Side-chain replacements in a minibinder against a bacterial DNA methyltransferase

The target is a bacterial site-specific DNA-methyltransferase (adenine-specific).

Target sequence: MSGGGEEYKIRKKLIENNLVEAIVILPRAMFYTTDISVTLWIINKNKKAHTRTIGDVERTYRFRESEVLFLDLRQRGIPFEKKFIQFSDENITEITNAYHNWQQVDGEYKDVPEFCASVTNEEIAKKDFSLVPSKYIEFVNRDEQIDYHDKMEELQTTVKSLMQEKAQNDTALAAVFKKMGYEI

Starting binder sequence: DDDDDVEVEVVKKDDNGDIVVLLTFSPDVPVILFAYFDDPDDDDDDVDDIVSRVLKVVLKLLLRLLDV

Backbone model:
Amino acid sequence: MSGGGEEYKIRKKLIENNLVEAIVILPRAMFYTTDISVTLWIINKNKKAHTRTIGDVERTYRFRESEVLFLDLRQRGIPFEKKFIQFSDENITEITNAYHNWQQVDGEYKDVPEFCASVTNEEIAKKDFSLVPSKYIEFVNRDEQIDYHDKMEELQTTVKSLMQEKAQNDTALAAVFKKMGYEI
Amino acid sequence: DDDDDVEVEVVKKDDNGDIVVLLTFSPDVPVILFAYFDDPDDDDDDVDDIVSRVLKVVLKLLLRLLDV
């Protein structure tokens, strides 16, 4: 969400009234045909401790006012068809477990770098009521140099092979046309 | 199924192509707002089609998160 004077006032009002439960950023490739960035704002008018009965299950929610859960899902998802990302059942279970553990009285929620963070309203106010998850979720600098090198060597070999094949095909095509009396 | 009761309302569209959509599942369930950035020069987009695509992709997740 871009920040202007009006959008700042909206973010501030939502946070100060304890209406924001969670901010969820989604992977970009989930939305075929449009290059869009989607962020979900989950608004909950009741962030106080309470109990809900859902079917045969009773859920006991802890007091969550003055807290907001940030979820960065951009590293979740598996390829789906040529261009898309879709959440696997394992992804969905992992995400929902984190969310519900954060909500519940006896949930064992912990912040996970590059995935989730529970942030106080005070911390959010210090950052001008920004609802951008990357400002709050810890980034981990991973050393994947061994795997990166191996992957780059594999890609380099593949590209060189494809370029050689293309050159051979172009030459063969030109030779056929020349035998027929044409230049290409 | 409760999925058929999802009510969709476009709340805001601004000059940057930001659209805010309100999704309501039931009175007892948290509501979802989402925003997206579109190409500002592309007038062919149908907001309802975009909302439908977003819902298709994330519906299973949303239903699990919201306990519906």
């Amino acid at each position: 969400m871009s920040g202007g004077g009006e959008e700042y006032k909206i973010r501030k009002k939502l946070i100060e009234n304890n209406l924001v439960e969670a901010i969820v950023i989604l992977p970009r490739a989930m939305f075929y045909t449009t290059d869009i960035s989607v962020t979900l704002w989950i608004i909950n008018k009741n962030k106080k401790a309470h109990t809900r009965t859902i079917g045969d299950v009773e859920r006991t929610y802890r007091f969550r006012e003055s807290e907001v859960l940030f979820l960065d899902l951009r590293q979740r998802g598996i390829p789906f068809e040529k261009k898309f990302i879709q959440f696997s059942d394992e992804n969905i279970t992992e995400i929902t477990n984190a969310y519900h553990n954060w909500q519940q009285v006896d949930g064992e929620y912990k912040d996970v770098p590059e995935f989730c963070a529970s942030v106080t309203n005070e911390e959010i106010a210090k950052k001008d009521f920004s609802l951008v998850p990357s400002k709050y979720i810890e980034f981990v600098n991973r050393d994947e140099q061994i795997d990166y090198h191996d992957k780059m060597e594999e890609l380099q070999t593949t590209v060189k092979s494809l370029m050689q094949e293309k050159a051979q095909n172009d030459t063969a095509l030109a030779a056929v046309f020349k035998k027929m009396g044409y230049e290409i | 199924d409760d999925d058929d009761d999802v009510e969709v309302e476009v709340v805001k569209k601004d000059d940057n192509g930001d659209i805010v959509v309100l999704l309501t599942f039931s009175p007892d369930v948290p509501v979802i707002l989402f925003a997206y950035f579109d190409d500002p020069d592309d007038d062919d987009d149908d907001v309802d089609d975009i909302v439908s695509r977003v819902l298709k992709v994330v519906l299973k997740l949303l239903l699990r998160l919201l306990d519906v």

All structures and binding effects here are computed rather than measured, and may be mistaken.

(1) In this model, D67T appears to leave the binder much worse at binding the target than the starting design, which serves as the template. Binder D67, in the C-terminal loop, forms a salt bridge with target R59, hydrogen-bonds to target Y61 and lies against target I54. The mutant has no reliable placement on the target. Threonine keeps a polar group but has no charge, so loss of the salt bridge is a plausible cause.

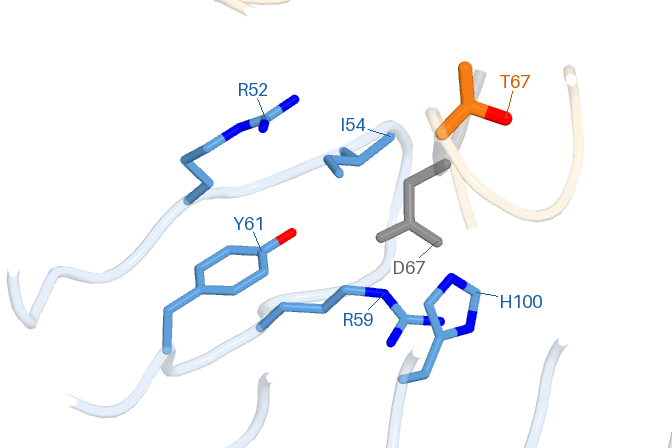
D67T near target R52, I54, R59, Y61 and H100, with the old side chain in gray, the new one in orange and target residues in blue. Here and below, any dashes link polar atoms that lie close in one sampled model; the text counts only contacts that most of the models share.

(2) Once L33R+L61I is introduced, the binder is predicted to become far weaker. Binder L33, in the third strand, pairs through its backbone with target W41 and rests on target I43, while L61, in the binder's helix, meets target F87 and I95. No dependable complex is obtained. Arginine brings charge to a nonpolar contact and isoleucine alters the shape of another, but their effects cannot be separated.

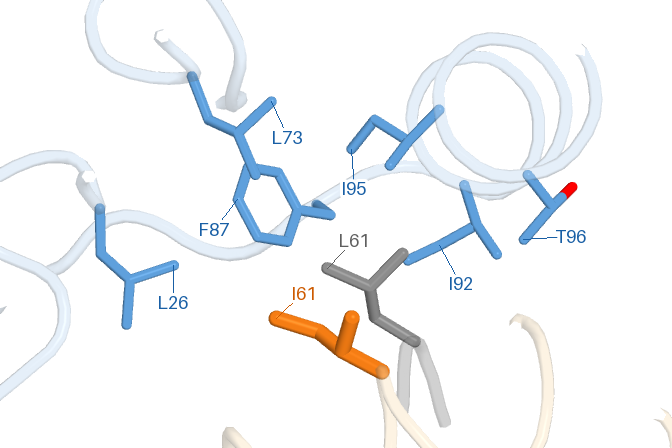
L61I among target L26, L73, F87, I92, I95 and T96.

(3) L33N+R64H leaves the binder weaker in the prediction, with its position on the target uncertain. Asparagine, like arginine before it, puts a polar side chain where leucine covers target I43. In the helix, histidine lacks the long aliphatic stem that binder R64 can lay against target I92. Either replacement could account for the decline.

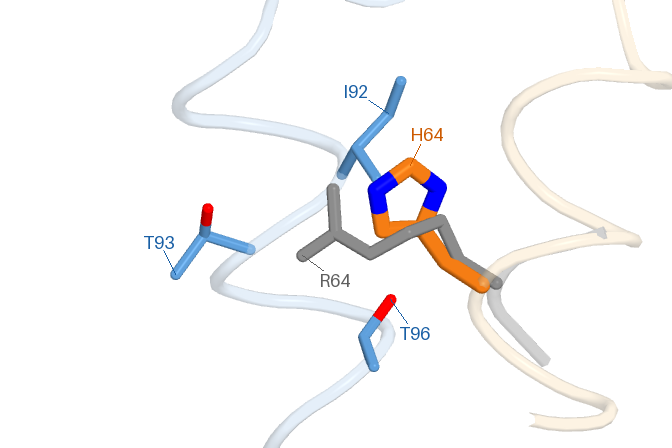
R64H beside target I92, T93 and T96.

(4) With D67G in place, the binder appears to underperform the template in the model, and no well-defined complex emerges. Glycine removes the side chain that engages target I54, R59 and Y61, and probably loosens the loop. Together with D67T, this suggests that the carboxylate helps anchor the binder's tail.

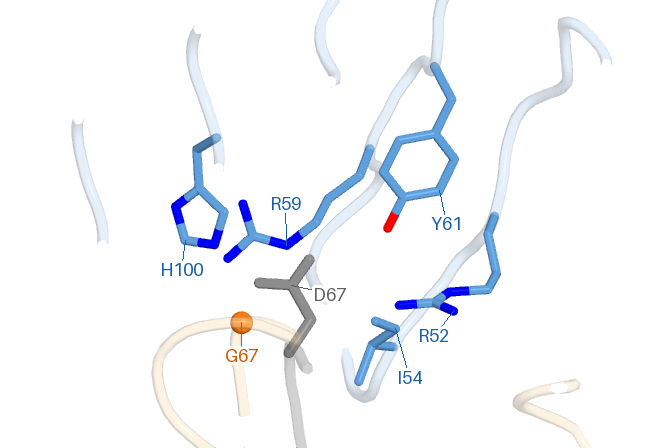
D67G with target R52, I54, R59, Y61 and H100.

(5) Relative to the template, V31L+I32P makes for a much poorer predicted binder, which cannot be placed with confidence. Binder V31 shares backbone hydrogen bonding with target I43, whereas I32 only grazes target L40, W41 and I42. Proline has no amide hydrogen and restricts the backbone, so it may distort the strand that pairs with the target. A contribution from V31L is not excluded.

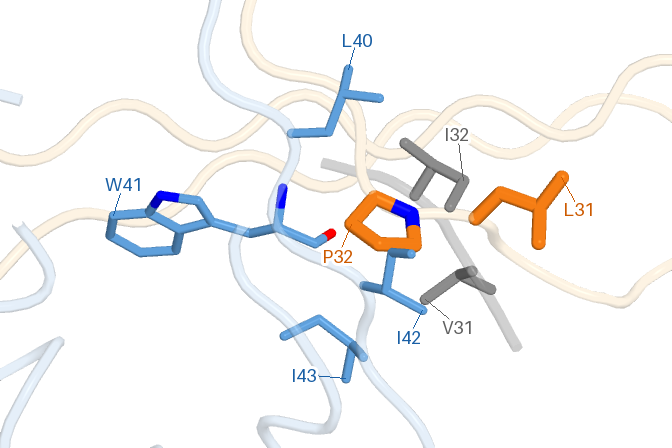
V31L+I32P near target L40, W41, I42 and I43, with the mutant superposed on the template's pose.

(6) L65R+D67L likely disfavors complex formation, and the computed binding mode is unreliable. Binder L65, at the end of the helix, sits against target I95, T96 and Y99, a largely nonpolar surface that should suit arginine poorly. Leucine at binder position 67 again removes the charge that pairs with target R59. The loss fits the earlier replacements of D67, so the cost of L65R alone is unknown.

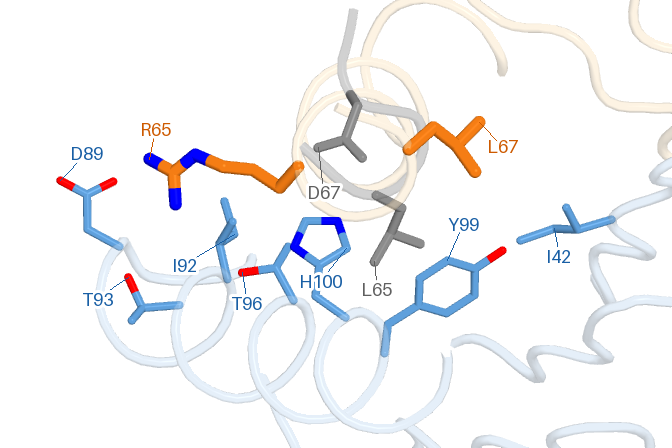
L65R+D67L superposed on the template's pose, with target I42, D89, I92, T93, T96, Y99 and H100.

(7) In this model, L66Q appears to make the binder far worse at binding the target, leaving no trustworthy pose. Binder L66, just past the helix, makes only marginal contact with target I42 and R52, which does not explain so large an effect. Its nonpolar bulk may help position the neighboring L65 and D67.

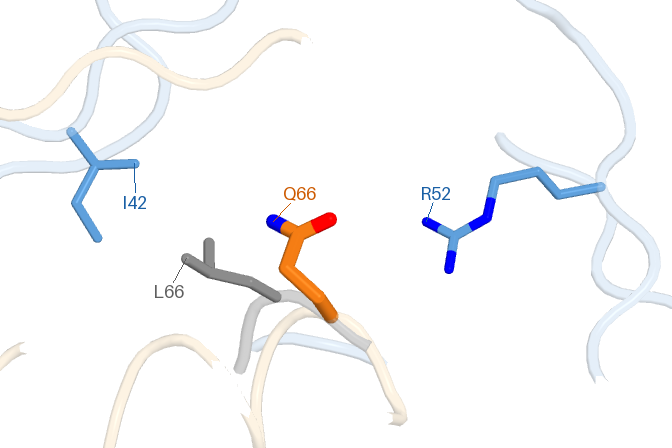
L66Q next to target I42 and R52.

(8) Once A35S+R64W is introduced, the binder is expected to bind more weakly, and its placement is again unresolved. Binder A35 pairs with target T39 through the backbone, an interaction that serine could in principle keep. Tryptophan replaces the flexible, charged R64 beside target I92 with a rigid ring. Both rings tried here accompany a loss, which hints at a preference for arginine, although neither is tested alone.

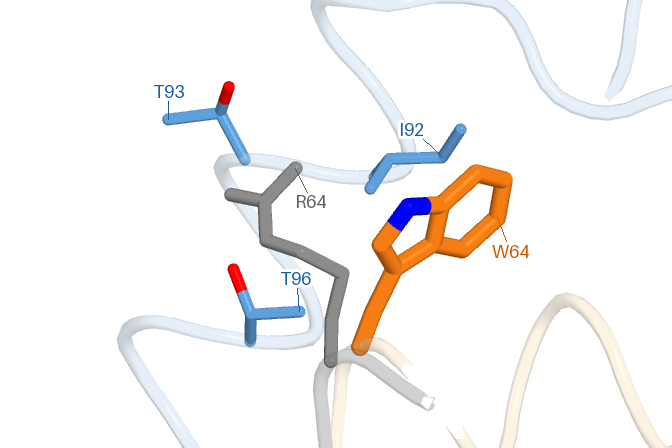
R64W alongside target I92, T93 and T96.

(9) K60Q leaves the binder a weaker partner in the calculation. K60, in the binder's helix, forms a salt bridge with target D89 and contacts target I92, while glutamine holds no persistent contact. The binder shifts, and its third strand changes register so that P30, I32 and F34 pair with target K45, I43 and W41. Binder R53 and L61 also lose target T33 and F87, respectively. Removing the charge may unsettle the helix in this pose, but the rearrangement is too broad to blame on the salt bridge alone.

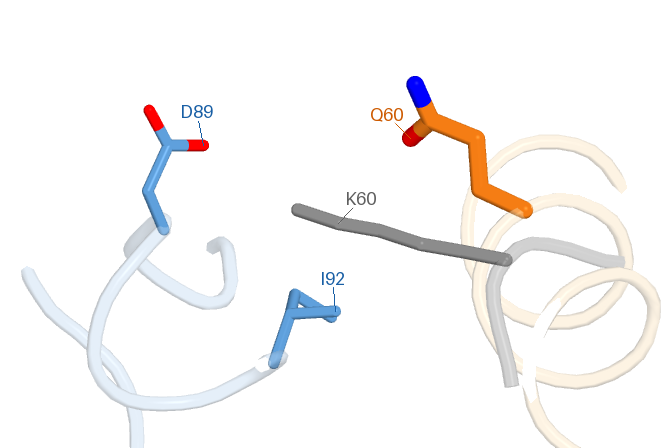
K60Q with target D89 and I92.

(10) With N16R in place, the binder is predicted to outbind the template. Binder N16, in a loop, hydrogen-bonds to target S2, whereas arginine finds no lasting partner, so local contacts do not explain the gain. Elsewhere, binder D28 gains backbone pairing with target K45, and binder V31 and L33 settle on target I42 and V38, indicating a new strand register. An unfavorable approach of binder D18 to target E7 disappears, although binder R53 and L61 lose target T33 and F87. The benefit is probably indirect. This mutant becomes the template.

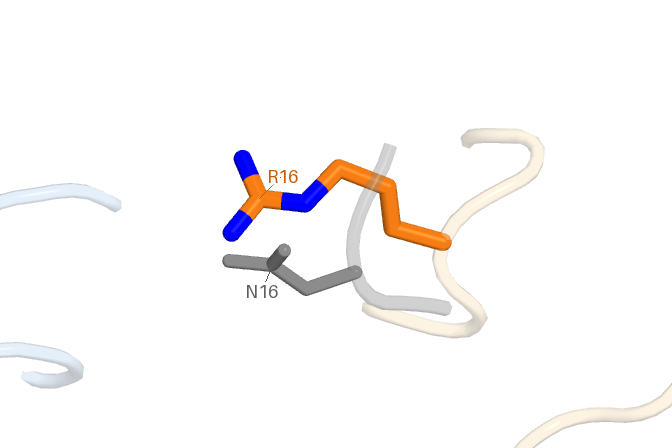
N16R, with the previous binder superposed on the new pose and no target residue near enough to draw.

(11) Relative to the new template, K12R+F34I makes the binder a poorer one in the model. Binder K12, in the first strand, only brushes target Q168, and arginine instead contacts target N169. Binder F34 now pairs with target T39 and packs against target W41, N169 and L173; isoleucine gives these up for target L40. The pose moves, and binder P27, D28 and P30 lose their hydrogen bonds to target K45 and I43. This apparently outweighs the contacts regained by binder L61 with target F87 and binder D67 with target Y61. A β-branched residue may fit position 34 badly, but K12R could share responsibility.

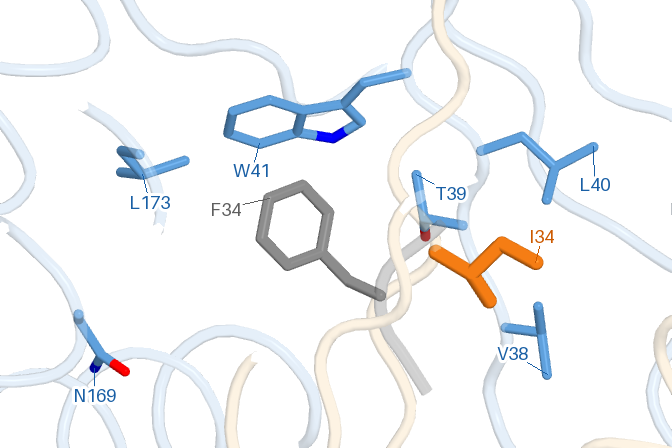
F34I among target V38, T39, L40, W41, N169 and L173.

(12) K60R+L61F likely favors complex formation, according to the model. In the template, binder L61 reaches only target I95, whereas phenylalanine fills a hydrophobic pocket lined by target L26, L40, L73, F87, I92 and I95. Binder K60 scarcely reaches target I92 in this pose, and arginine has no stable contact. Binder L66 gains target I42 and Y99, while binder V54 loses target V38 and binder D39 approaches the like-charged target D35. Better filling of the pocket is the probable explanation, although L61F is not tested alone. Both replacements enter the template.

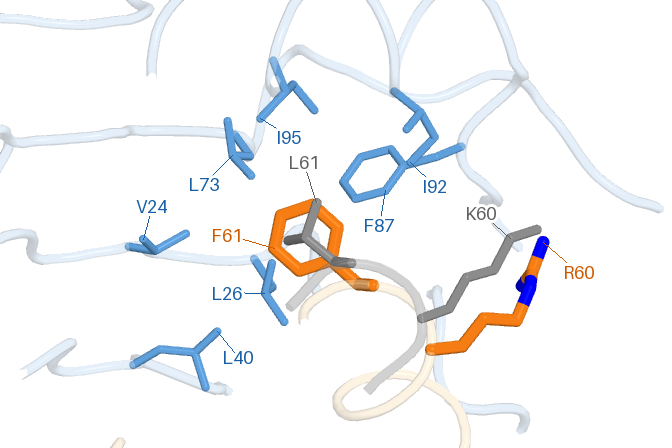
K60R+L61F with target V24, L26, L40, L73, F87, I92 and I95.

(13) In this model, P30L+F34L appears to leave the binder better at binding the target. Leucine at binder position 30 keeps the backbone pairing and packing with target I43 and extends to target M180. Leucine at position 34 preserves the interactions with target T39 and W41, which the isoleucine mutant loses, and adds target V159. Binder V31 also gains target L40. The strand thus seems to hold its register while reaching more nonpolar surface on the target's helices. The credit cannot be divided, and both replacements are carried forward.

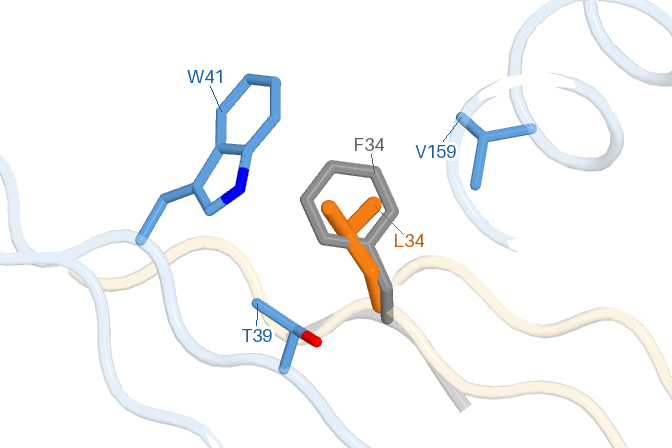
F34L near target T39, W41 and V159, with the previous binder superposed on the new pose.

(14) Once Y36I+R53E is introduced, the predicted binding becomes weaker. Isoleucine keeps the backbone pairing of binder Y36 with target S37 but loses its contact with target L155. In the helix, glutamate retains the contact of binder R53 with target Y32, and adds packing on target F31 and a hydrogen bond to the Y32 backbone. Binder I32 gains target V176, while binder D67 loses target Y61. The shorter reach at position 36 may matter, as may the charge reversal, but these mixed changes identify no single cause.

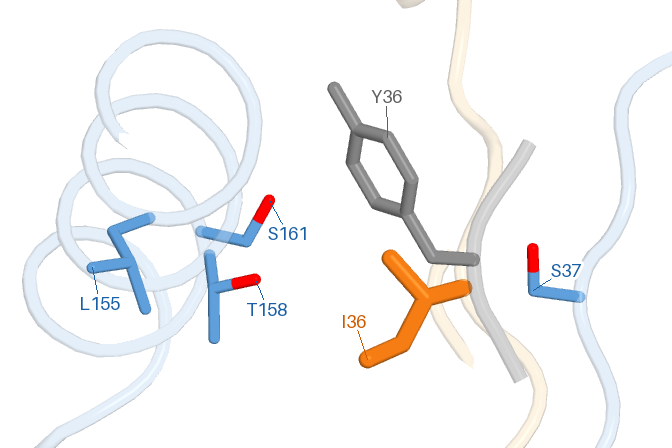
Y36I beside target S37, L155, T158 and S161.

(15) L30P+I32S leaves the binder weaker in the prediction. In the template, binder L30 packs on target I43 and M180, and binder I32 on target W41 and I43. Proline and serine lose this packing, and the strand slides, moving their backbone pairing from target I43 and W41 to K45 and I43. Binder D28 loses target K45 and binder V31 loses target L40, and new contacts, including a salt bridge from binder K12 to target E7, do not compensate. Nonpolar side chains here probably help fix the register. Earlier templates tolerate P30, which casts suspicion on I32S without isolating it.

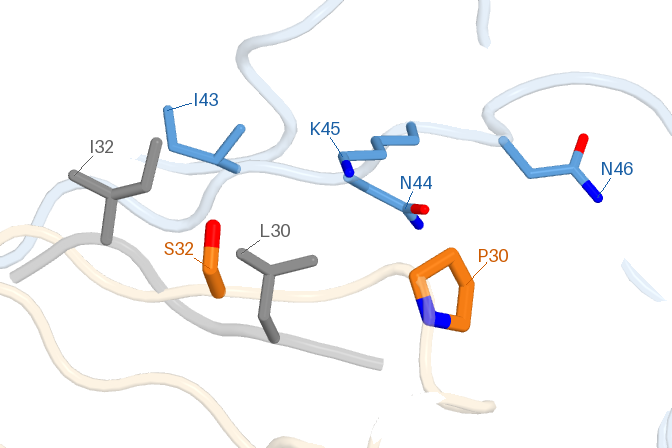
L30P+I32S near target I43, N44, K45 and N46, with the template superposed on the new pose.

The best design overall is mutant 13, carrying N16R+P30L+F34L+K60R+L61F. It is predicted to bind far better than the starting design, with a confidently modelled interface.

Final binder sequence: DDDDDVEVEVVKKDDRGDIVVLLTFSPDVLVILLAYFDDPDDDDDDVDDIVSRVLKVVLRFLLRLLDV

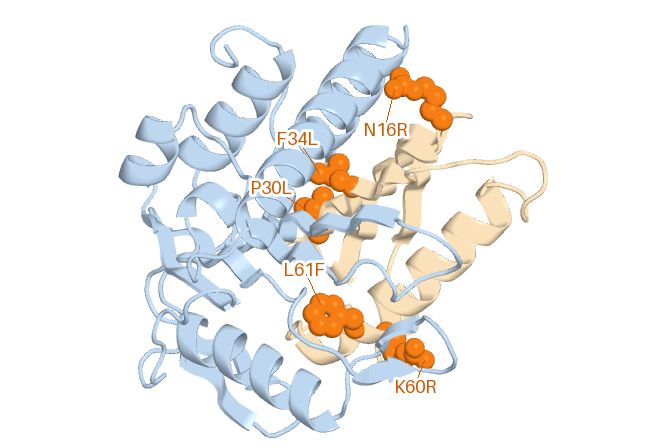
The final complex, with the target in pale blue, the binder in pale orange and side chains that differ from the start as orange spheres.

Against this target, the predictions favor a binder strand paired with the target's edge, through binder D28, L30, I32, L34 and Y36 opposite target K45, I43, W41, T39 and S37. Leucines at binder positions 30 and 34 and tyrosine at 36 reach target M180, V159 and L155, and nonpolar residues at 31 to 33 cover the target strand. On the helix, the favored arrangement is an aromatic residue at binder position 61 in the pocket around target F87, arginine at 64 near target D89, and leucines at 65 and 66 against target Y99. Aspartate at binder position 67 complements target R59 and Y61. The predictions argue against removing that carboxylate or making position 66 polar. Less certainly, since these replacements come in pairs, they disfavor proline at 32, polar residues at 32, 33 or 65, isoleucine at 34, 36 or 61, and rings at 64.